We start with a 66-residue minibinder that lays two helices against its target, a lipocalin/cytosolic fatty-acid binding domain-containing protein from Panpulmonata.

Here is the target: MGVDKFLGEWLEEKKEGFDDVADAIGLSGEKRAFFKNSRSQLTYTRDGDIWSLASGIFGFTRGITHSFRLGESFNTENIDGTPLESLINTDGSRLIERHESLGQKRYTMDIVREVNNNAMFATTTIEGVSMTVIYTRS

And here is the starting design: SRKEKIEELLSDLYFAFRATQKALRAVEDEPDDGENAKEKQARIQILERIIIILIIAMVKLLKQLQ

This is the structural model for those sequences.
């Protein structure tokens, strides 16, 4: 399956455009500084059609896990605690995600993830501004 | 080991931080009918203070792993 290449463990190597996206979602102060200087870790696993994504930070032993099926909405939260309704689809090779905020702060966050060999490129777009996070397979 | 204990404590603090952020968003989303607005603001301020304390604690422990 073309998206099975996402399975496994990923460690952030670089992020570009973080401050512009942080502005768009209202992330500021100590919270912004913490996430800007952190390195994300992601682990994708799969049992049949149920995906699990553990989202953590390098240096920590455990992350926060969400389960989902492709094409089926589920609830998540952004790094600042904003509740989201999320939908993850595929075009056969990429993960294509739409996340709609549910709280008072309203926005749509689109994420496209692509794997090239041992690198994953995740491009997040909010309100016309974008950031890119580059991960390496661990 | 000392390193493993620090990493486990960091994870516990991170979960507490995320739980506190979720609680803050939930309080912020409560209806603001004016009658409890002062009480709502006090709860928001306490949760924001806890978040800052948790961030400071996590940063200090991360420095011990360097």

However plausible they look, the structures and binding effects we discuss are all computed, not measured.

The binder's first helix runs along the target's loop at Phe60, Thr61 and Arg62, crosses the stretch from Glu77 to Thr82, and ends near Gln104. The second rests against a target helix bearing Glu30, Lys31 and Phe34, and also reaches Phe60.

## Round 1: Position 56

We mutate Ile56 to Arg in the second helix and get a far better predicted binder. The isoleucine has no lasting contact with the target, whereas the arginine lies against target Glu30 and forms a salt bridge. A long, positive side chain probably helps by reaching a charge that isoleucine cannot use. We carry Arg56 forward.

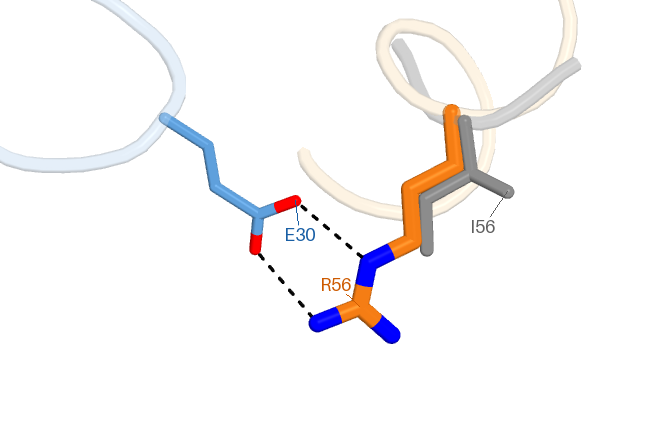
Ile56 to Arg beside target Glu30, with the old side chain gray, the new one orange and the target residue blue. Each close-up shows one of several predicted models, with close polar atoms joined by dashes; the text counts only contacts that most of the models share.

## Round 2: Position 15

Phe15 to Gln, in the first helix, is a poorer predicted binder than the best design so far. The ring covers target Arg62, Gly63 and Ile64, while glutamine only grazes Arg62. This patch seems to prefer a broad, nonpolar face, so Phe15 stays.

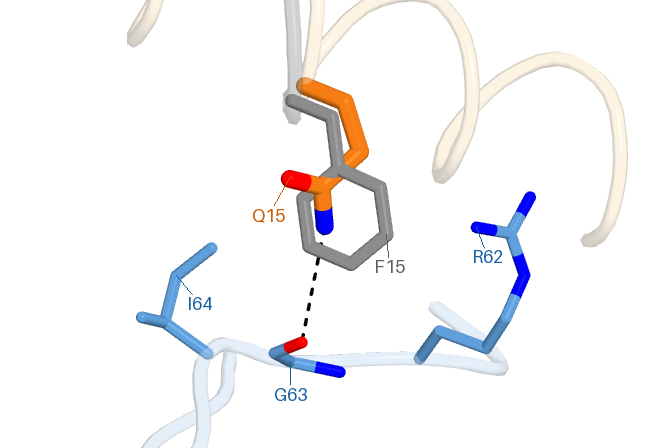
Phe15 to Gln, with target Arg62, Gly63 and Ile64.

## Round 3: Position 11

Ser11 to Val makes a far poorer predicted binder. This first-helix serine hydrogen bonds to target Thr61 and to the backbone of Thr61 and Arg62. Valine, branched and without a hydroxyl, merely brushes the loop, and binder Asp12 loses its salt bridge to Arg62. The serine appears to anchor this region, and we keep it.

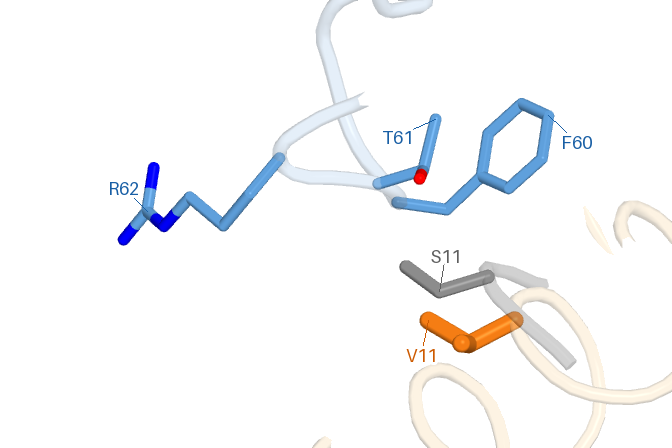
Ser11 to Val, with target Phe60, Thr61 and Arg62.

## Round 4: Position 25

With Arg25 to Ile, late in the first helix, we have a better predicted binder. The arginine hydrogen bonds to the backbone of target Asp80, but also sits near the positive target Lys31. Isoleucine gives up that bond and still rests on target Thr82, while binder Tyr14 gains a hydrogen bond to the backbone of target Ile79. Relief of charge repulsion may outweigh what is lost. Ile25 joins Arg56 in the best design so far.

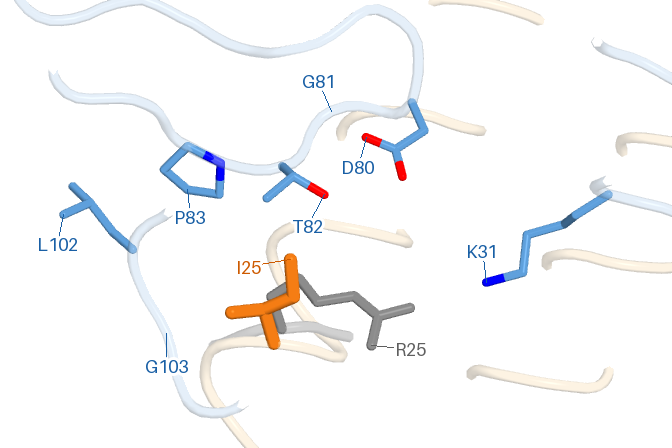
Arg25 to Ile, with target residues including Lys31, Asp80, Gly81 and Thr82.

## Round 5: Position 8

Glu8 to Asp, early in the first helix, leaves predicted binding about the same. The shorter acid keeps its hydrogen bond to target Thr61 and trades the salt bridge with target Arg62 for a backbone hydrogen bond. That bridge alone seems dispensable. We stay with Glu8.

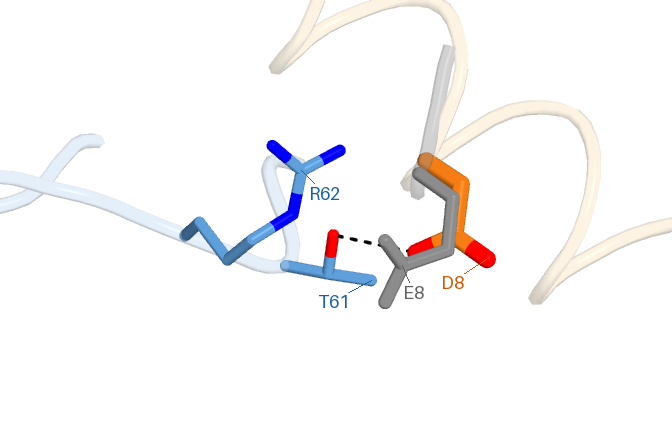
Glu8 to Asp, with target Thr61 and Arg62.

## Round 6: Position 9

Leu9 to Thr is neither a better nor a poorer predicted binder. Neither side chain steadily touches the target from this spot on the first helix, which likely explains the tolerance. Leu9 remains.

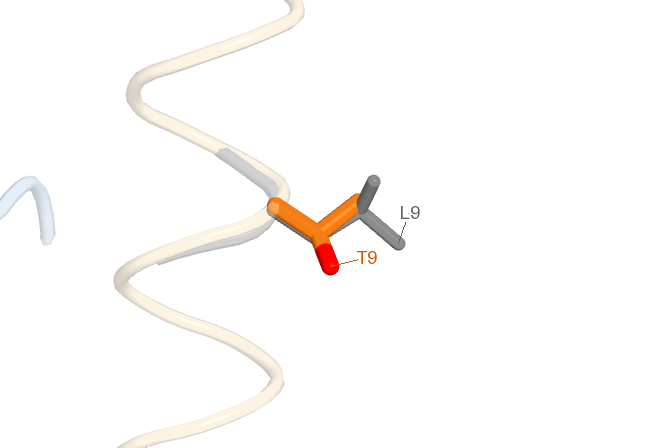
Leu9 to Thr, with no target residue close enough to draw.

## Round 7: Position 7

Changing Glu7 to Gln gives a comparable predicted binder. Both rest against target Gly59, and glutamine adds a hydrogen bond to its backbone without evident benefit. The negative charge looks unnecessary here, but the mutation is not carried forward from this round.

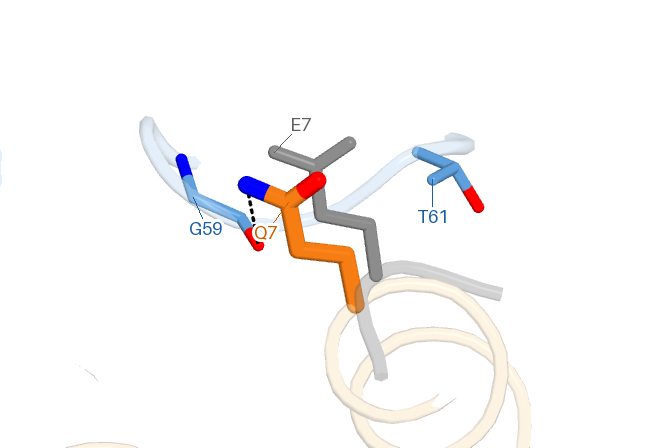
Glu7 to Gln, with target Gly59 and Thr61.

## Round 8: Position 65

Leu65 to Gly, at the end of the second helix, makes little difference to predicted binding. The leucine's contact with target Gly59 disappears, suggesting that this peripheral touch contributes little. We retain Leu65.

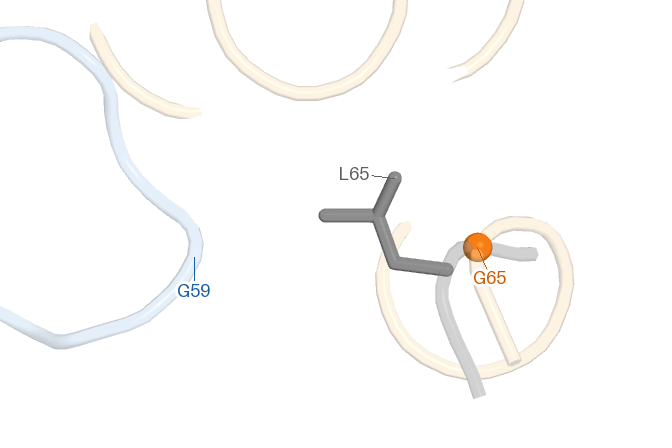
Leu65 to Gly, with target Gly59.

## Round 9: Position 7 again

Glu7 to Asp yields a far poorer predicted binder. The charge is unchanged, but the shorter side chain meets target Thr61 instead of Gly59. Its neighbor, binder Glu8, loses its hold on Thr61 and its salt bridge to target Arg62. Since glutamine is tolerated, length seems to matter more than charge, perhaps because aspartate intrudes on Glu8's place. We set it aside.

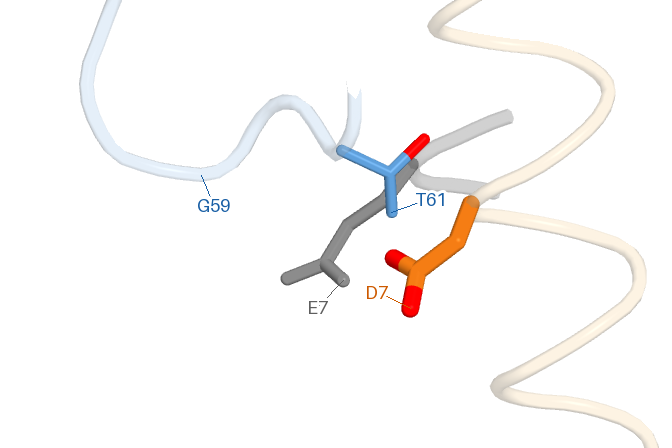
Glu7 to Asp, with target Gly59 and Thr61.

## Round 10: Positions 11, 14, 22 and 56

Now Ser11 to Gln, Tyr14 to Trp, Lys22 to Arg and Arg56 to Gly come together, and the result is a far poorer predicted binder. Gln11 keeps a hydrogen bond to the backbone of target Arg62 but loses those to Thr61, and binder Glu8 lets go of that loop. Gly56 cannot bridge to target Glu30.

Trp14 reaches target Phe34 and Phe35 but drops the bond to Ile79, while Arg22 preserves lysine's salt bridge with target Glu77. The losses at 11 and 56 are plausible causes, though we cannot separate the mutations. None is kept.

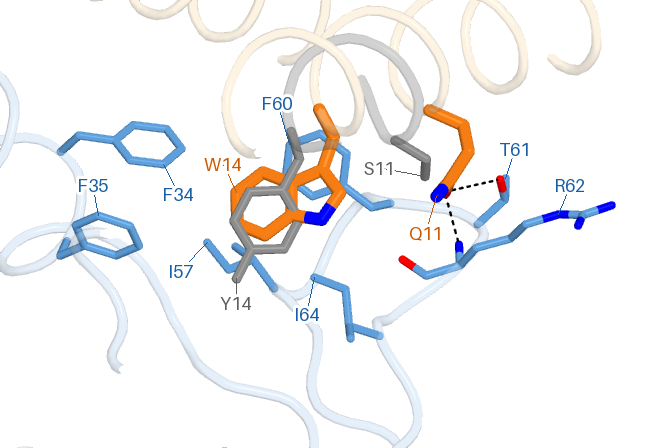
Tyr14 to Trp and Ser11 to Gln, with target residues including Phe34, Phe35, Phe60, Thr61 and Arg62.

## Round 11: Position 62

After Leu62 to Met, in the second helix, predicted binding is essentially unchanged. Methionine keeps the contact with target Phe60 and extends to Phe34. Either nonpolar side chain seems adequate beside these rings, and Leu62 stays for this round.

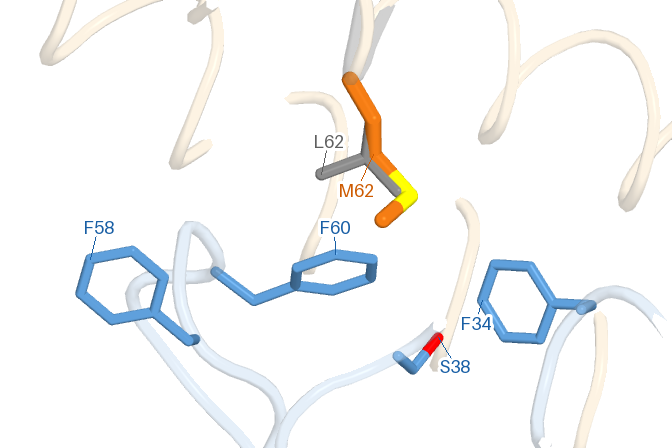
Leu62 to Met, with target Phe34, Ser38, Phe58 and Phe60.

## Round 12: Position 17

Phe17 to Arg, midway along the first helix, is a far poorer predicted binder. The ring lies against target Lys31, Phe35 and Asp80. Arginine adds a hydrogen bond to the Asp80 backbone but leaves Lys31, and binder Gln21 loses its bond to that lysine too. As at position 25, positive charge near Lys31 may be unwelcome, and losing the aromatic surface may add to the cost. We keep Phe17.

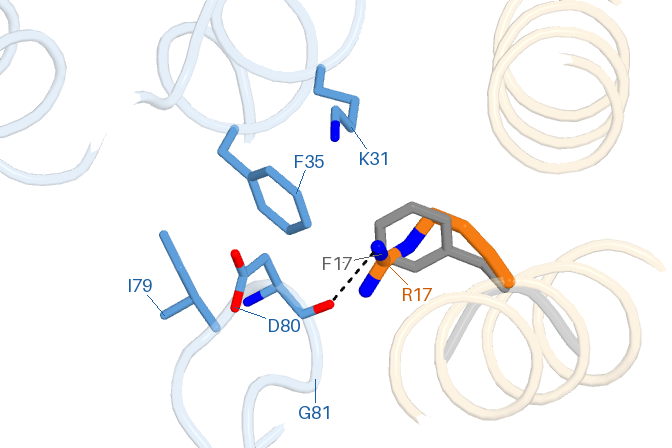
Phe17 to Arg, with target residues including Lys31, Phe35 and Asp80.

## Round 13: Positions 11, 14, 21 and 55

Combining Ser11 to Ile, Tyr14 to Glu, Gln21 to Leu and Ile55 to Trp produces a far poorer predicted binder. It cannot be placed reliably on the target, so we can reason only from the old contacts. The hydrogen-bonding groups at 11 and 21 are gone, an acid replaces the ring against target Ile57 and Phe60, and tryptophan may crowd target Glu30, Lys31 and Phe34. Any of these could contribute, and we drop the set.

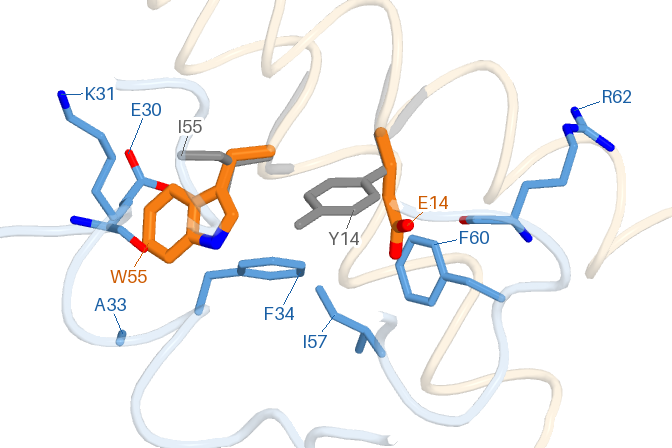
Tyr14 to Glu and Ile55 to Trp, laid onto the earlier design's pose, with target residues including Glu30, Lys31, Phe34, Ile57 and Phe60.

## Round 14: Position 51

Mutating Ile51 to Tyr in the second helix leaves us with a far poorer predicted binder. Both side chains touch target Lys31, so that contact does not explain the drop. However, binder Phe17 and Gln21 lose their contacts with this lysine, hinting that the larger ring disturbs its surroundings. Ile51 stays.

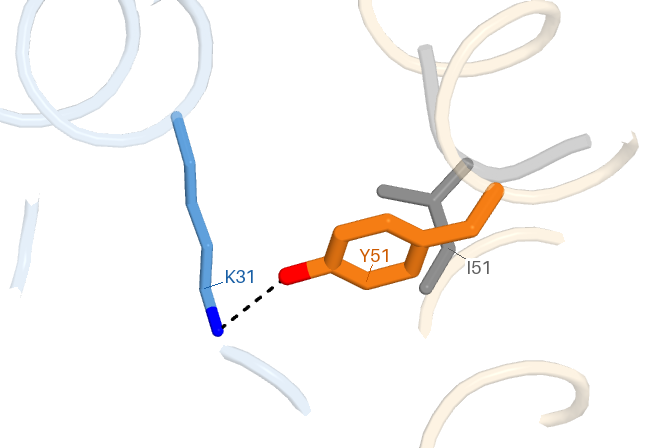
Ile51 to Tyr, with target Lys31.

## Round 15: Position 14

Tyr14 to Ile gives a poorer predicted binder. Tyrosine spans target Ile57, Phe60 and Gly63 and hydrogen bonds to the Ile79 backbone. Isoleucine keeps only Phe60 of these and picks up target Phe34. It is probably too short to fill the space as a ring does, and we pass it over.

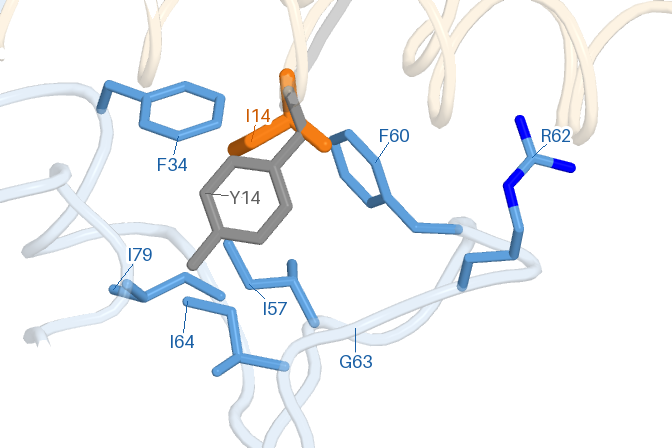
Tyr14 to Ile, with target residues including Phe34, Ile57, Phe60 and Ile79.

## Round 16: Position 18

With Arg18 to Val, in the first helix, the design is a poorer predicted binder. Arginine lies along target Ile64 and Gly81 and forms a salt bridge with Glu77, whereas valine hardly reaches the surface. Length and positive charge both seem useful facing this acid, so Arg18 remains.

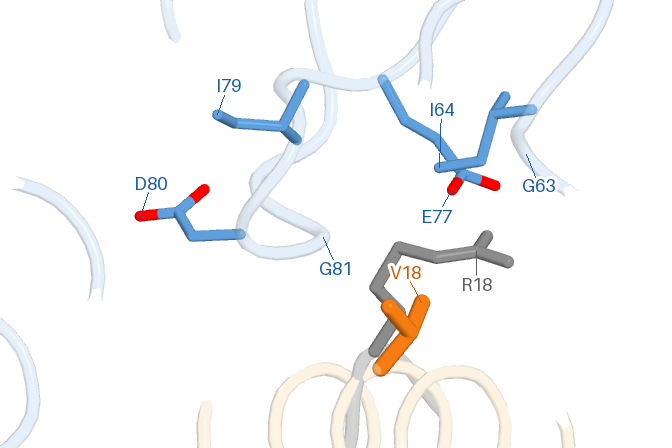
Arg18 to Val, with target residues including Ile64, Glu77, Ile79 and Gly81.

## Round 17: Positions 12, 14, 52 and 62

Together, Asp12 to Lys, Tyr14 to Phe, Ile52 to Glu and Leu62 to Gln make a poorer predicted binder. Lys12 forfeits the salt bridge to target Arg62, and Glu52 only skims target Glu30, where isoleucine rests against it. Phe14 sits among nonpolar target residues, and Gln62 adds a hydrogen bond to target Ser38. The like-charge pairings at 12 and 52 are reasonable suspects, but neither is tested alone. The best design so far is unchanged.

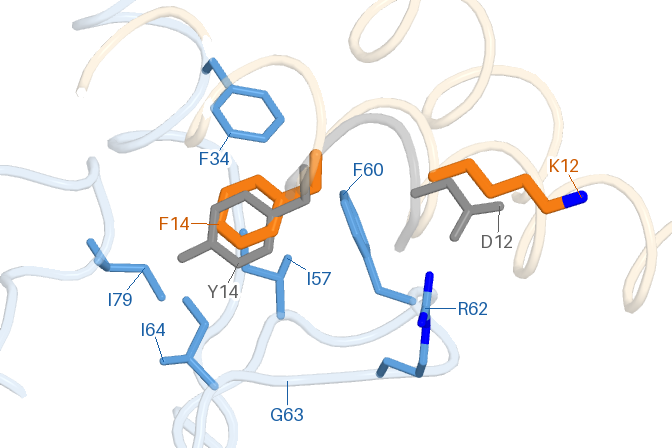
Tyr14 to Phe and Asp12 to Lys, with target residues including Phe34, Ile57, Phe60, Arg62 and Ile79.

## Round 18: Positions 7, 14, 21 and 62

Glu7 to Gln, Tyr14 to Phe, Gln21 to Thr and Leu62 to Gln together give a better predicted binder. Phe14 lacks tyrosine's hydrogen bond but nestles among target Phe34, Ile57, Phe60 and Ile79. Gln62 meets target Phe34 and Phe60 and hydrogen bonds to Ser38. Gln7 stays on target Gly59, while Thr21 gives up the bond to target Lys31 and makes only faint contact with Asp80 and Thr82.

Phe14 and Gln62 also appear in round 17, so the accompanying mutations account for the difference between the rounds. We cannot credit any single one, and all four go forward.

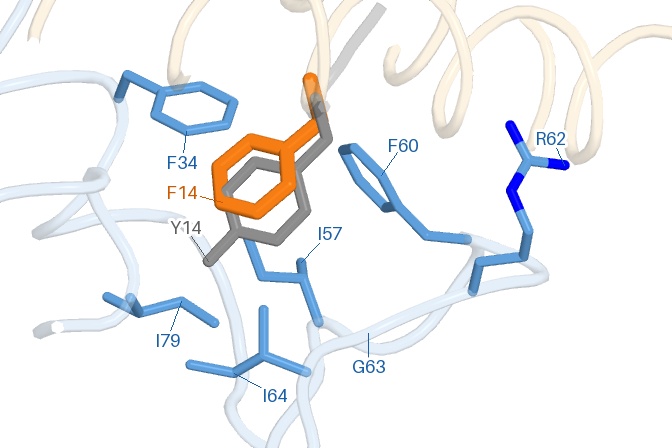
Tyr14 to Phe, with target residues including Phe34, Ile57, Phe60 and Ile79.

## What this target wants

The best design overall comes from round 18 and is a far better predicted binder than the start. It differs by Gln7, Phe14, Thr21, Ile25, Arg56 and Gln62, and its interface is modelled with confidence.

Here is its sequence: SRKEKIQELLSDLFFAFRATTKALIAVEDEPDDGENAKEKQARIQILERIIIILIRAMVKLQKQLQ

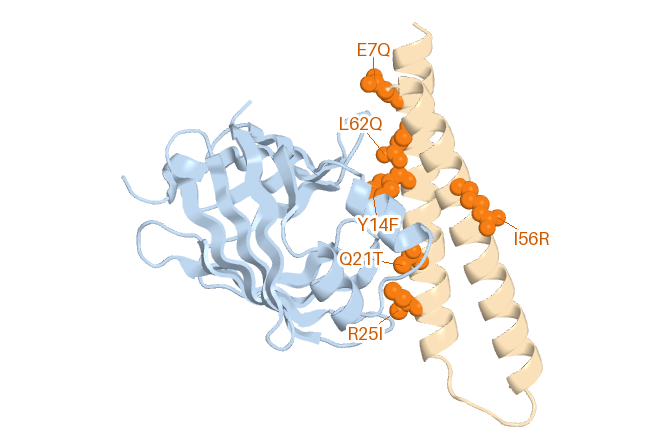
The whole final complex, with the target pale blue, the binder pale orange and side chains that differ from the start as orange spheres.

On the binder's first helix, the predictions favor a small hydrogen-bonding serine at 11 against the target's Thr61 and Arg62, with aromatic rings at 14, 15 and 17. They favor long, positive side chains facing target acids, with Arg18 at Glu77 and Arg56 at Glu30. Isoleucine suits 25 and 51, position 7 accepts glutamate or glutamine, and 9, 62 and 65 tolerate the changes tried.

They argue against arginine at 17 or 25, near target Lys31, and against a bulky ring at 51, aspartate at 7 or any loss of Ser11's hydroxyl. More tentatively, they also disfavor placing like charges opposite target Arg62 and Glu30.